The starting design is an antibody Fv that lays its CDR-H3 loop between the helices and strands of a stress-response A/B barrel domain-containing protein from Gelatoporiaceae. Nothing here is measured: structures and binding effects alike are computational predictions.

Target sequence: MTVQHIVIAKFRNDESDEAKEQVFEKLSQLLGGIPAIKDFHVGPPILPGGARGFDFGMTLRFDDTEGFFEYVQHPNHEKIIAYLQPIVKESIAYPVDSPAQSKL

Starting design: VH: EVQLVESGGGVVQPGGSLRLSCVASGFDFDLNEMNWVRQAPGKGLEWVAFVNFEYGLKYYAESVRGRFTISRDDSKNTVFLQMDSLRPEDTAIYYCAKDKDENNEFLFRFNLEHWGQGTLVTVSS VL: QSALTQPASVSGSPGQSITISCTGTTSDSENNYVISWYQQHPGKAPKAIIFDNDERASGISNRFSGSKFGNTASLTISGLQAEDEADYYCAALPSPRKGLFGGGTKVTVL

Computed backbone of the complex, before any changes:
Amino acid sequence: MTVQHIVIAKFRNDESDEAKEQVFEKLSQLLGGIPAIKDFHVGPPILPGGARGFDFGMTLRFDDTEGFFEYVQHPNHEKIIAYLQPIVKESIAYPVDSPAQSKL
Amino acid sequence: EVQLVESGGGVVQPGGSLRLSCVASGFDFDLNEMNWVRQAPGKGLEWVAFVNFEYGLKYYAESVRGRFTISRDDSKNTVFLQMDSLRPEDTAIYYCAKDKDENNEFLFRFNLEHWGQGTLVTVSS
Amino acid sequence: QSALTQPASVSGSPGQSITISCTGTTSDSENNYVISWYQQHPGKAPKAIIFDNDERASGISNRFSGSKFGNTASLTISGLQAEDEADYYCAALPSPRKGLFGGGTKVTVL
């Protein structure tokens, strides 16, 4: 079964668009170095008014739960935590177990 | 009220083993990260080990990596520290400490909200 | 590599204000630590005072305040009282989920 990991986060302080883009670039660089991640996206909400103050999100796809746990143990995962630790105020992490896939 | 009660300390020879326990009450234990922190006689505080609640991930100070194992039993509201291959420099009071609520994968702070009274481990011949 | 430097001791008279510094290294991104502060009386377990650089822990007097500018955090105790005589430790996460304490500061009330 695939795992779809959903993360949303809120910056500790207001950030300029340039600063946000640097965060997204850094996260993409680190995520891209984790082989267990089969696909990922990082970016701001397209509807910020409904985002309840959350500033950005990530989606990560894994082939199974083993791949997900390889991700959480990967050295780049620790680097992402260290990078976000001083700049994130709030976060929600929600790994979805996807037993049924879309027939699309 | 939050309570953390450590036990299992004692005197052991170098190379020996001890298992520390910390029984927690007054909060949702299975929703909280747990830490062990030690203090050698006359010295400062040293973080030892961490276990998170969501993924069961375990982290250790380099001074104890490979010798100590942290674990948790959520059904008993208990965190453990298995200490193997003990050395004289492991002599310390060992405290169990609870992180502040709402840590998760990417929101993690070192905010040790509640502490136990500690249990003494002495490693000497 | 990673270290949190505190003065060994600080003293003040009753009613005065004192400040305890906690300085991280300046060598890399680790100097952006988020700091917590702990008080420890002799023979007692540590007690949390400040979270997240400046958030007082529950039940802590507003005489205690925290701040951080650059790689230096500060704990200020205003209206110094005899019961404030204790050891004070700053703490941070220089590496993910691997905690670090400062060396501690003994506060003496004259």

The prefixes H: and L: mark the binder's heavy and light chains, each numbered sequentially; unprefixed residues belong to the target. In CDR-H3, H:Glu105 hydrogen-bonds to His5, Tyr71 and His77, while H:Phe106 sits in a largely hydrophobic pocket. CDR-H2 rests against the helix around Val72, and CDR-L3 meets the stretch from Glu78 to Gln85.

How does affinity change with phenylalanine in place of H:Tyr55?

Prediction: It holds steady. This CDR-H2 ring lies against Phe68, Phe69 and Val72 with or without its hydroxyl, which seems dispensable. The starting design remains the current lead.

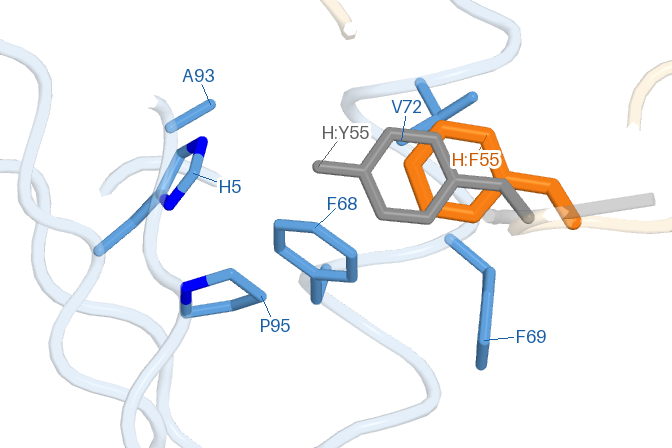
Phenylalanine (orange) in place of H:Tyr55 (gray), with target residues in blue, including Phe68, Phe69 and Val72. The close-ups each come from a single predicted structure, whose polar contacts are dashed; the discussion ignores those that don't recur across predictions.

Do aspartate in place of H:Asn104 and proline in place of H:Phe106 make the binder less effective?

Prediction: Yes, far less effective. The asparagine bonds to the Ser91 backbone, and the phenylalanine touches Val7, Met58, Leu84 and their neighbours. The variant cannot be placed reliably. Proline may distort the loop, but either substitution could be responsible.

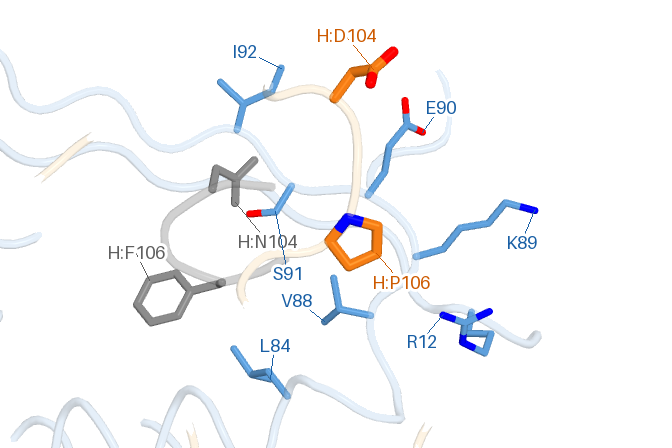
Aspartate at H:104 and proline at H:106, overlaid on the earlier pose near Leu84, Glu90 and Ser91.

Is arginine in place of H:Leu57, with serine in place of H:Phe106, favourable for binding?

Prediction: Strongly unfavourable. No dependable pose emerges. Both the leucine against Val72 and the ring in the pocket become polar, so lost hydrophobic packing is a plausible cause.

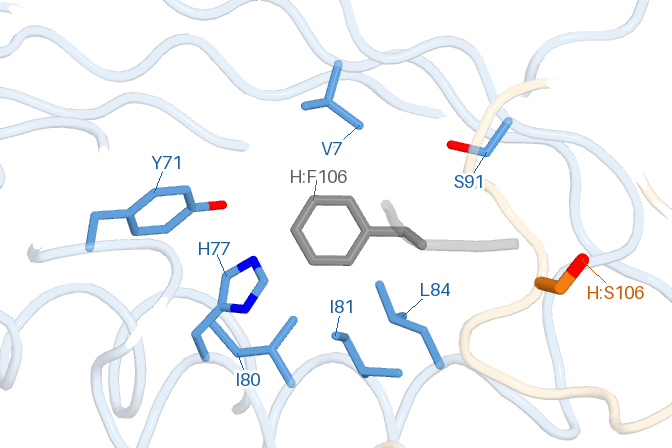
Serine at H:106, overlaid on the earlier pose near Val7, Ile80, Ile81 and Leu84.

What happens to affinity with threonine in place of H:Tyr55?

Prediction: It stays about level. Threonine only grazes Phe69, giving up the ring's packing on the helix, which suggests that this packing contributes little.

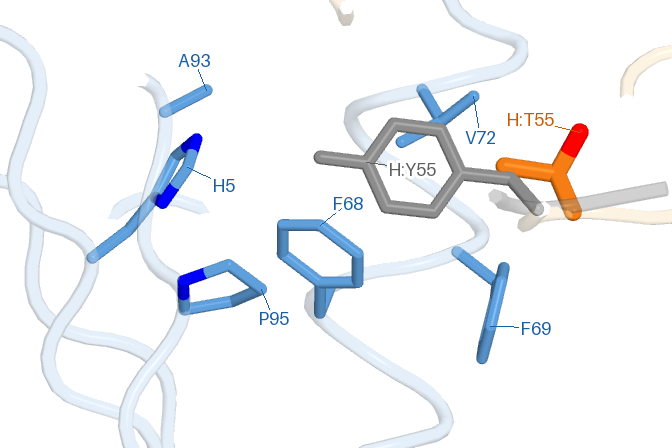
Threonine at H:55, with Phe68, Phe69 and Val72.

Does aspartate in place of H:Tyr55 weaken binding?

Prediction: Yes, it does. The pose becomes uncertain. Since threonine is tolerated, the likely trouble is a negative charge beside nonpolar Phe68, Phe69 and Val72, more than the missing ring.

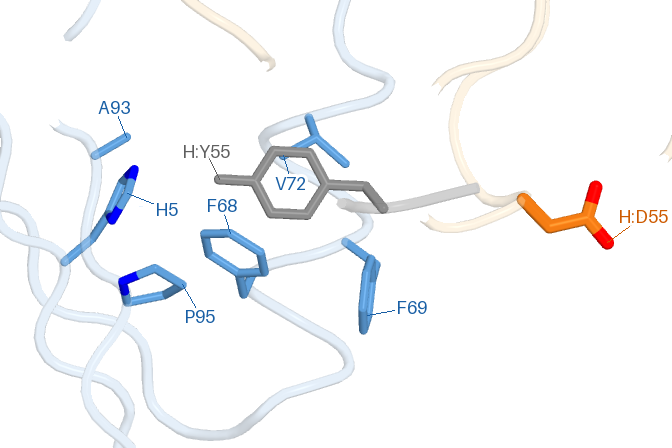
Aspartate at H:55, overlaid on the earlier pose near Phe68, Phe69 and Val72.

Is isoleucine in place of H:Phe106 favourable or unfavourable for binding?

Prediction: Favourable, and this variant becomes the current lead. Of the ring's partners, isoleucine keeps only Val7, but H:Glu105 gains a backbone hydrogen bond to His77 and H:Leu107 reaches Ser91. A smaller hydrophobic side chain may let the loop settle better.

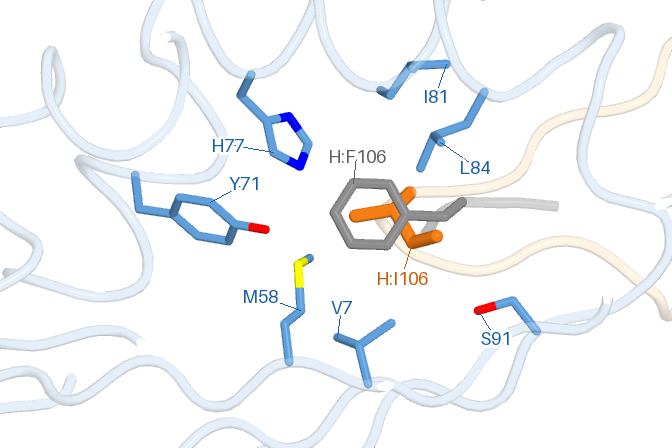
Isoleucine at H:106, with Val7, Met58, His77 and Leu84.

How does affinity respond to phenylalanine in place of H:Asn104 and asparagine in place of L:Pro96?

Prediction: It falls sharply. The substitutions remove a hydrogen-bonding side chain at Ser91 and a proline that rests on Glu78, Ile81 and Ala82. The variant has no trustworthy pose, and the two effects cannot be separated.

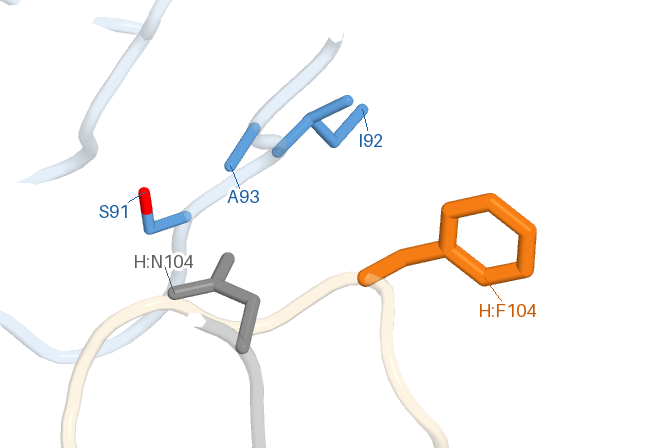
Phenylalanine at H:104, overlaid on the earlier pose beside Ser91, Ile92 and Ala93.

Does leucine in place of H:Glu105 render the binder less effective?

Prediction: Yes, much less effective. Leucine touches Phe68 and keeps the backbone bond to His77, but cannot reproduce glutamate's side-chain hydrogen bonds to His5, Tyr71 and His77. This polar cluster appears to need an acceptor.

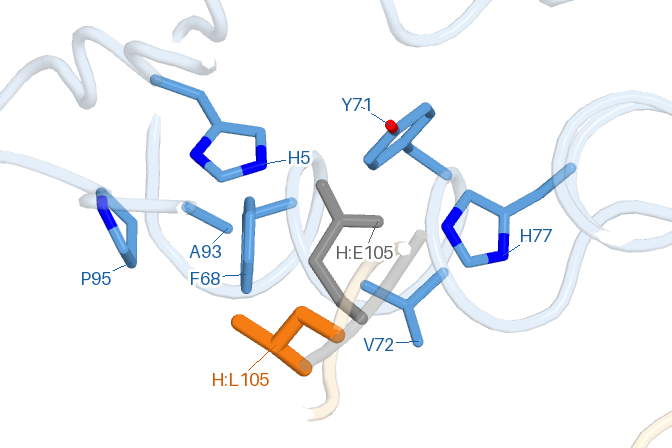
Leucine at H:105, with His5, Phe68, Tyr71 and His77.

Is arginine in place of L:Leu93 favourable for binding?

Prediction: Favourable, and it joins H:Ile106 in the current lead. Leucine by now only brushes Gln85, whereas arginine makes a backbone hydrogen bond to it. Elsewhere, H:Gly56 bonds to Gln73 and L:Arg97 meets Glu78, so the benefit may come from how the whole binder sits.

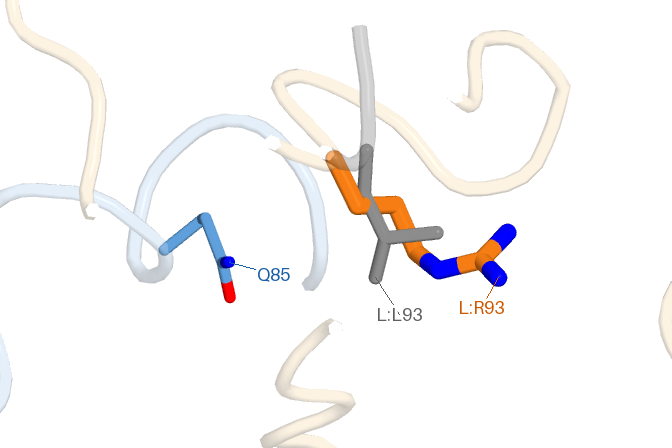
Arginine at L:93, beside Gln85.

What does isoleucine in place of H:Tyr55 do to affinity?

Prediction: Affinity holds steady. In the current lead, tyrosine merely skims the helix. Isoleucine rests against Val72 to no evident advantage, so tyrosine stays.

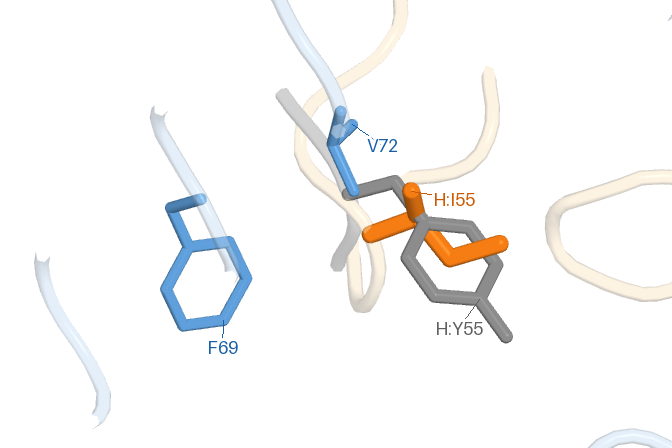
Isoleucine at H:55, with Phe69 and Val72.

Do arginine in place of H:Gly56 and serine in place of H:Asn104 make the binder less effective?

Prediction: No, more effective, and both enter the current lead. Arginine keeps glycine's backbone bond to Gln73, adding a salt bridge to Glu66 and packing against Phe69. Serine, like asparagine, hydrogen-bonds to Ser91, and its packing moves from Ala93 to Ser91 and Ile92. The backbones of H:Asn103 and Ala93 also pair up. Neither substitution can be credited alone.

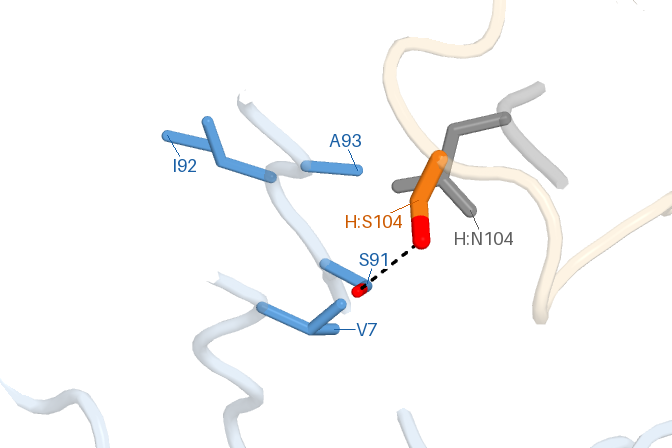
Serine at H:104, with Ser91, Ile92 and Ala93.

Is aspartate in place of H:Leu57 favourable or unfavourable for binding?

Prediction: Highly unfavourable. Leucine lies against Val72 and Gln73, while aspartate hardly reaches Val72, and neighbouring H:Arg56 loses its bond to Gln73. A short, charged side chain probably covers this surface poorly.

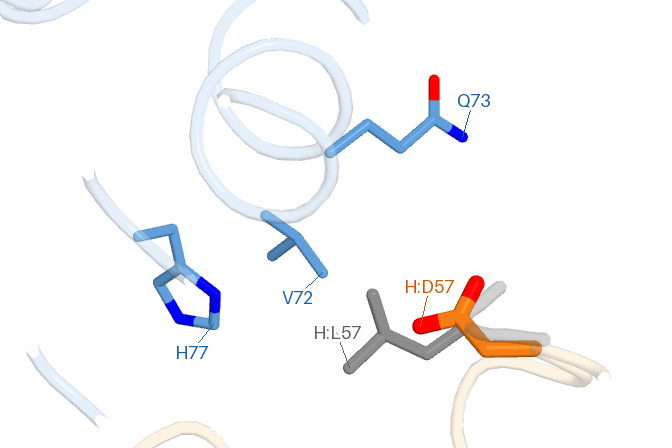
Aspartate at H:57, with Val72, Gln73 and His77.

How does affinity change with serine in place of H:Glu105?

Prediction: It drops steeply. Serine makes no lasting contact, apparently too short to reach glutamate's partners His5 and Tyr71. The H:Arg56 salt bridge goes too. Together with the leucine result, this suggests that both reach and polarity matter.

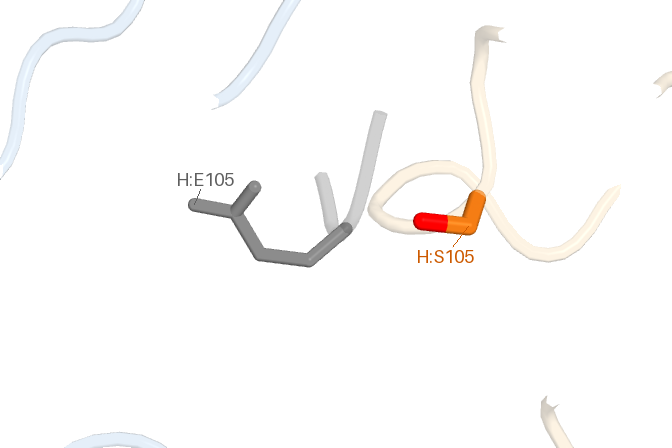
Serine at H:105, with the earlier binder overlaid on the new pose and no target residue close enough to draw.

Do serine in place of H:Glu105 and valine in place of L:Ser29 weaken binding?

Prediction: Yes, greatly. Glutamate's hydrogen bonds vanish again, and the binder shifts. Position L:29, in CDR-L1, makes no stable contact as either residue, and the glutamate substitution alone could explain the loss.

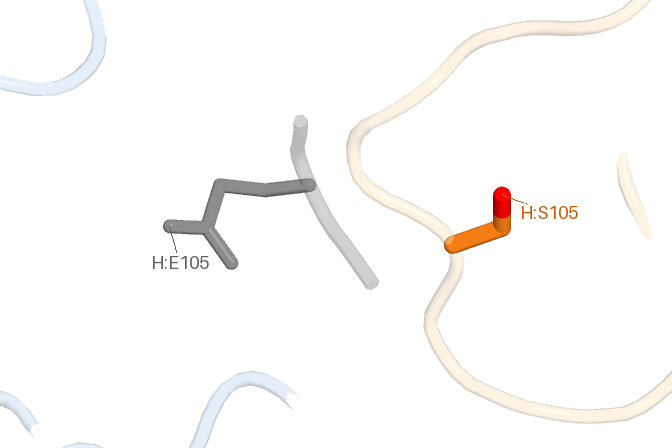
Serine at H:105 in this double variant, with the earlier binder overlaid on the new pose and no target residue in drawing range.

Is serine in place of H:Glu105, with leucine in place of H:Arg109, favourable for binding?

Prediction: Strongly unfavourable. Leucine removes a positive charge near Arg12 and trades a hydrogen bond to the Lys89 backbone for packing on Gln85. Any relief from repulsion seems too little to offset the missing glutamate contacts.

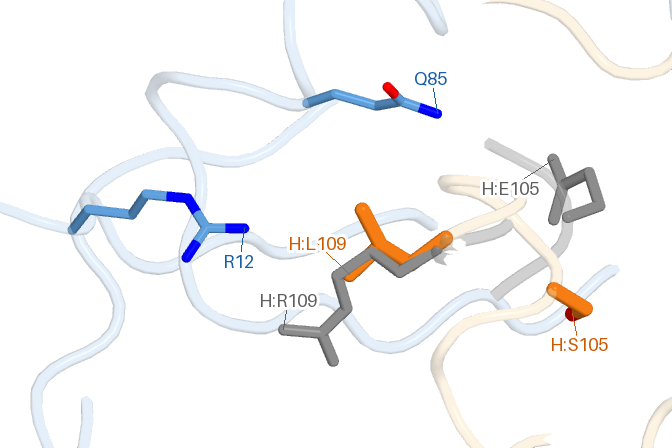
Serine at H:105 and leucine at H:109, with Arg12, Gln85 and the earlier binder overlaid on the new pose.

What happens to affinity with tyrosine in place of H:Asn32?

Prediction: It falls. Neither residue at this CDR-H1 position steadily touches the target, so direct contacts offer no explanation. The H:Arg56 salt bridge and the H:Asn103 backbone bond disappear, hinting at an indirect effect.

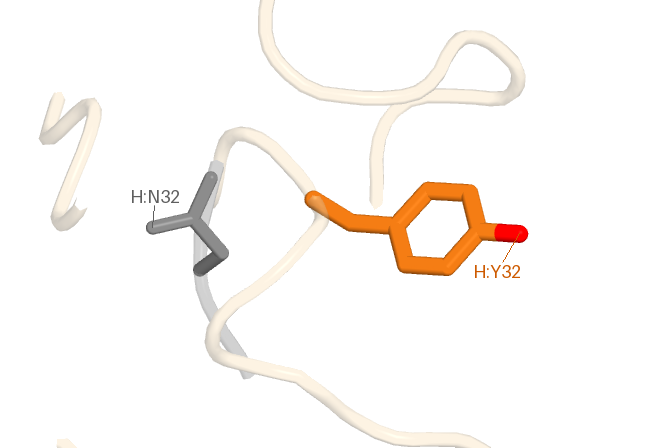
Tyrosine at H:32, with no target residue near enough to show.

Does alanine in place of H:Glu54 render the binder less effective?

Prediction: Yes, less effective. Both residues only graze Phe69. H:Ser104 loses its contacts with Ser91 and Ile92, though how a CDR-H2 substitution causes that is unclear.

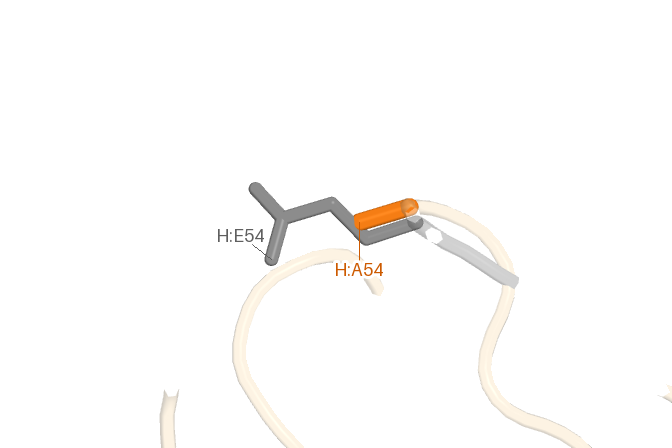
Alanine at H:54, with no target residue close enough to draw.

The best design overall carries H:Arg56, H:Ser104, H:Ile106 and L:Arg93, and is predicted to bind far better than the starting design.

Final design: VH: EVQLVESGGGVVQPGGSLRLSCVASGFDFDLNEMNWVRQAPGKGLEWVAFVNFEYRLKYYAESVRGRFTISRDDSKNTVFLQMDSLRPEDTAIYYCAKDKDENSEILFRFNLEHWGQGTLVTVSS VL: QSALTQPASVSGSPGQSITISCTGTTSDSENNYVISWYQQHPGKAPKAIIFDNDERASGISNRFSGSKFGNTASLTISGLQAEDEADYYCAARPSPRKGLFGGGTKVTVL

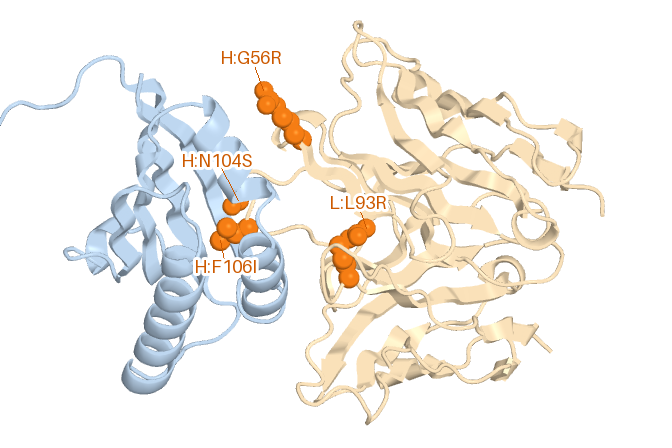
The final complex, with the target pale blue, the binder pale orange and the substituted side chains as orange spheres.

What does this target want from a binder? The predictions most clearly favour glutamate at H:105, reaching into the His5, Tyr71 and His77 cluster. Beside it, they prefer a compact hydrophobic residue at H:106, where isoleucine ends up against Val7, Leu84 and Ser91. On the helices, they favour leucine at H:57 over Val72 and arginine at L:93 beside Gln85. Arginine at H:56, facing Glu66, and a small hydrogen-bonding residue at H:104, facing Ser91, are supported as a pair.

Position H:55 accepts several uncharged side chains. The predictions argue against aspartate at H:55 or H:57, and against leucine or serine at H:105. Proline or serine at H:106 and aspartate or phenylalanine at H:104 also look risky, although they appear only in double variants. Even H:Asn32 and H:Glu54, with little or no target contact, seem worth keeping.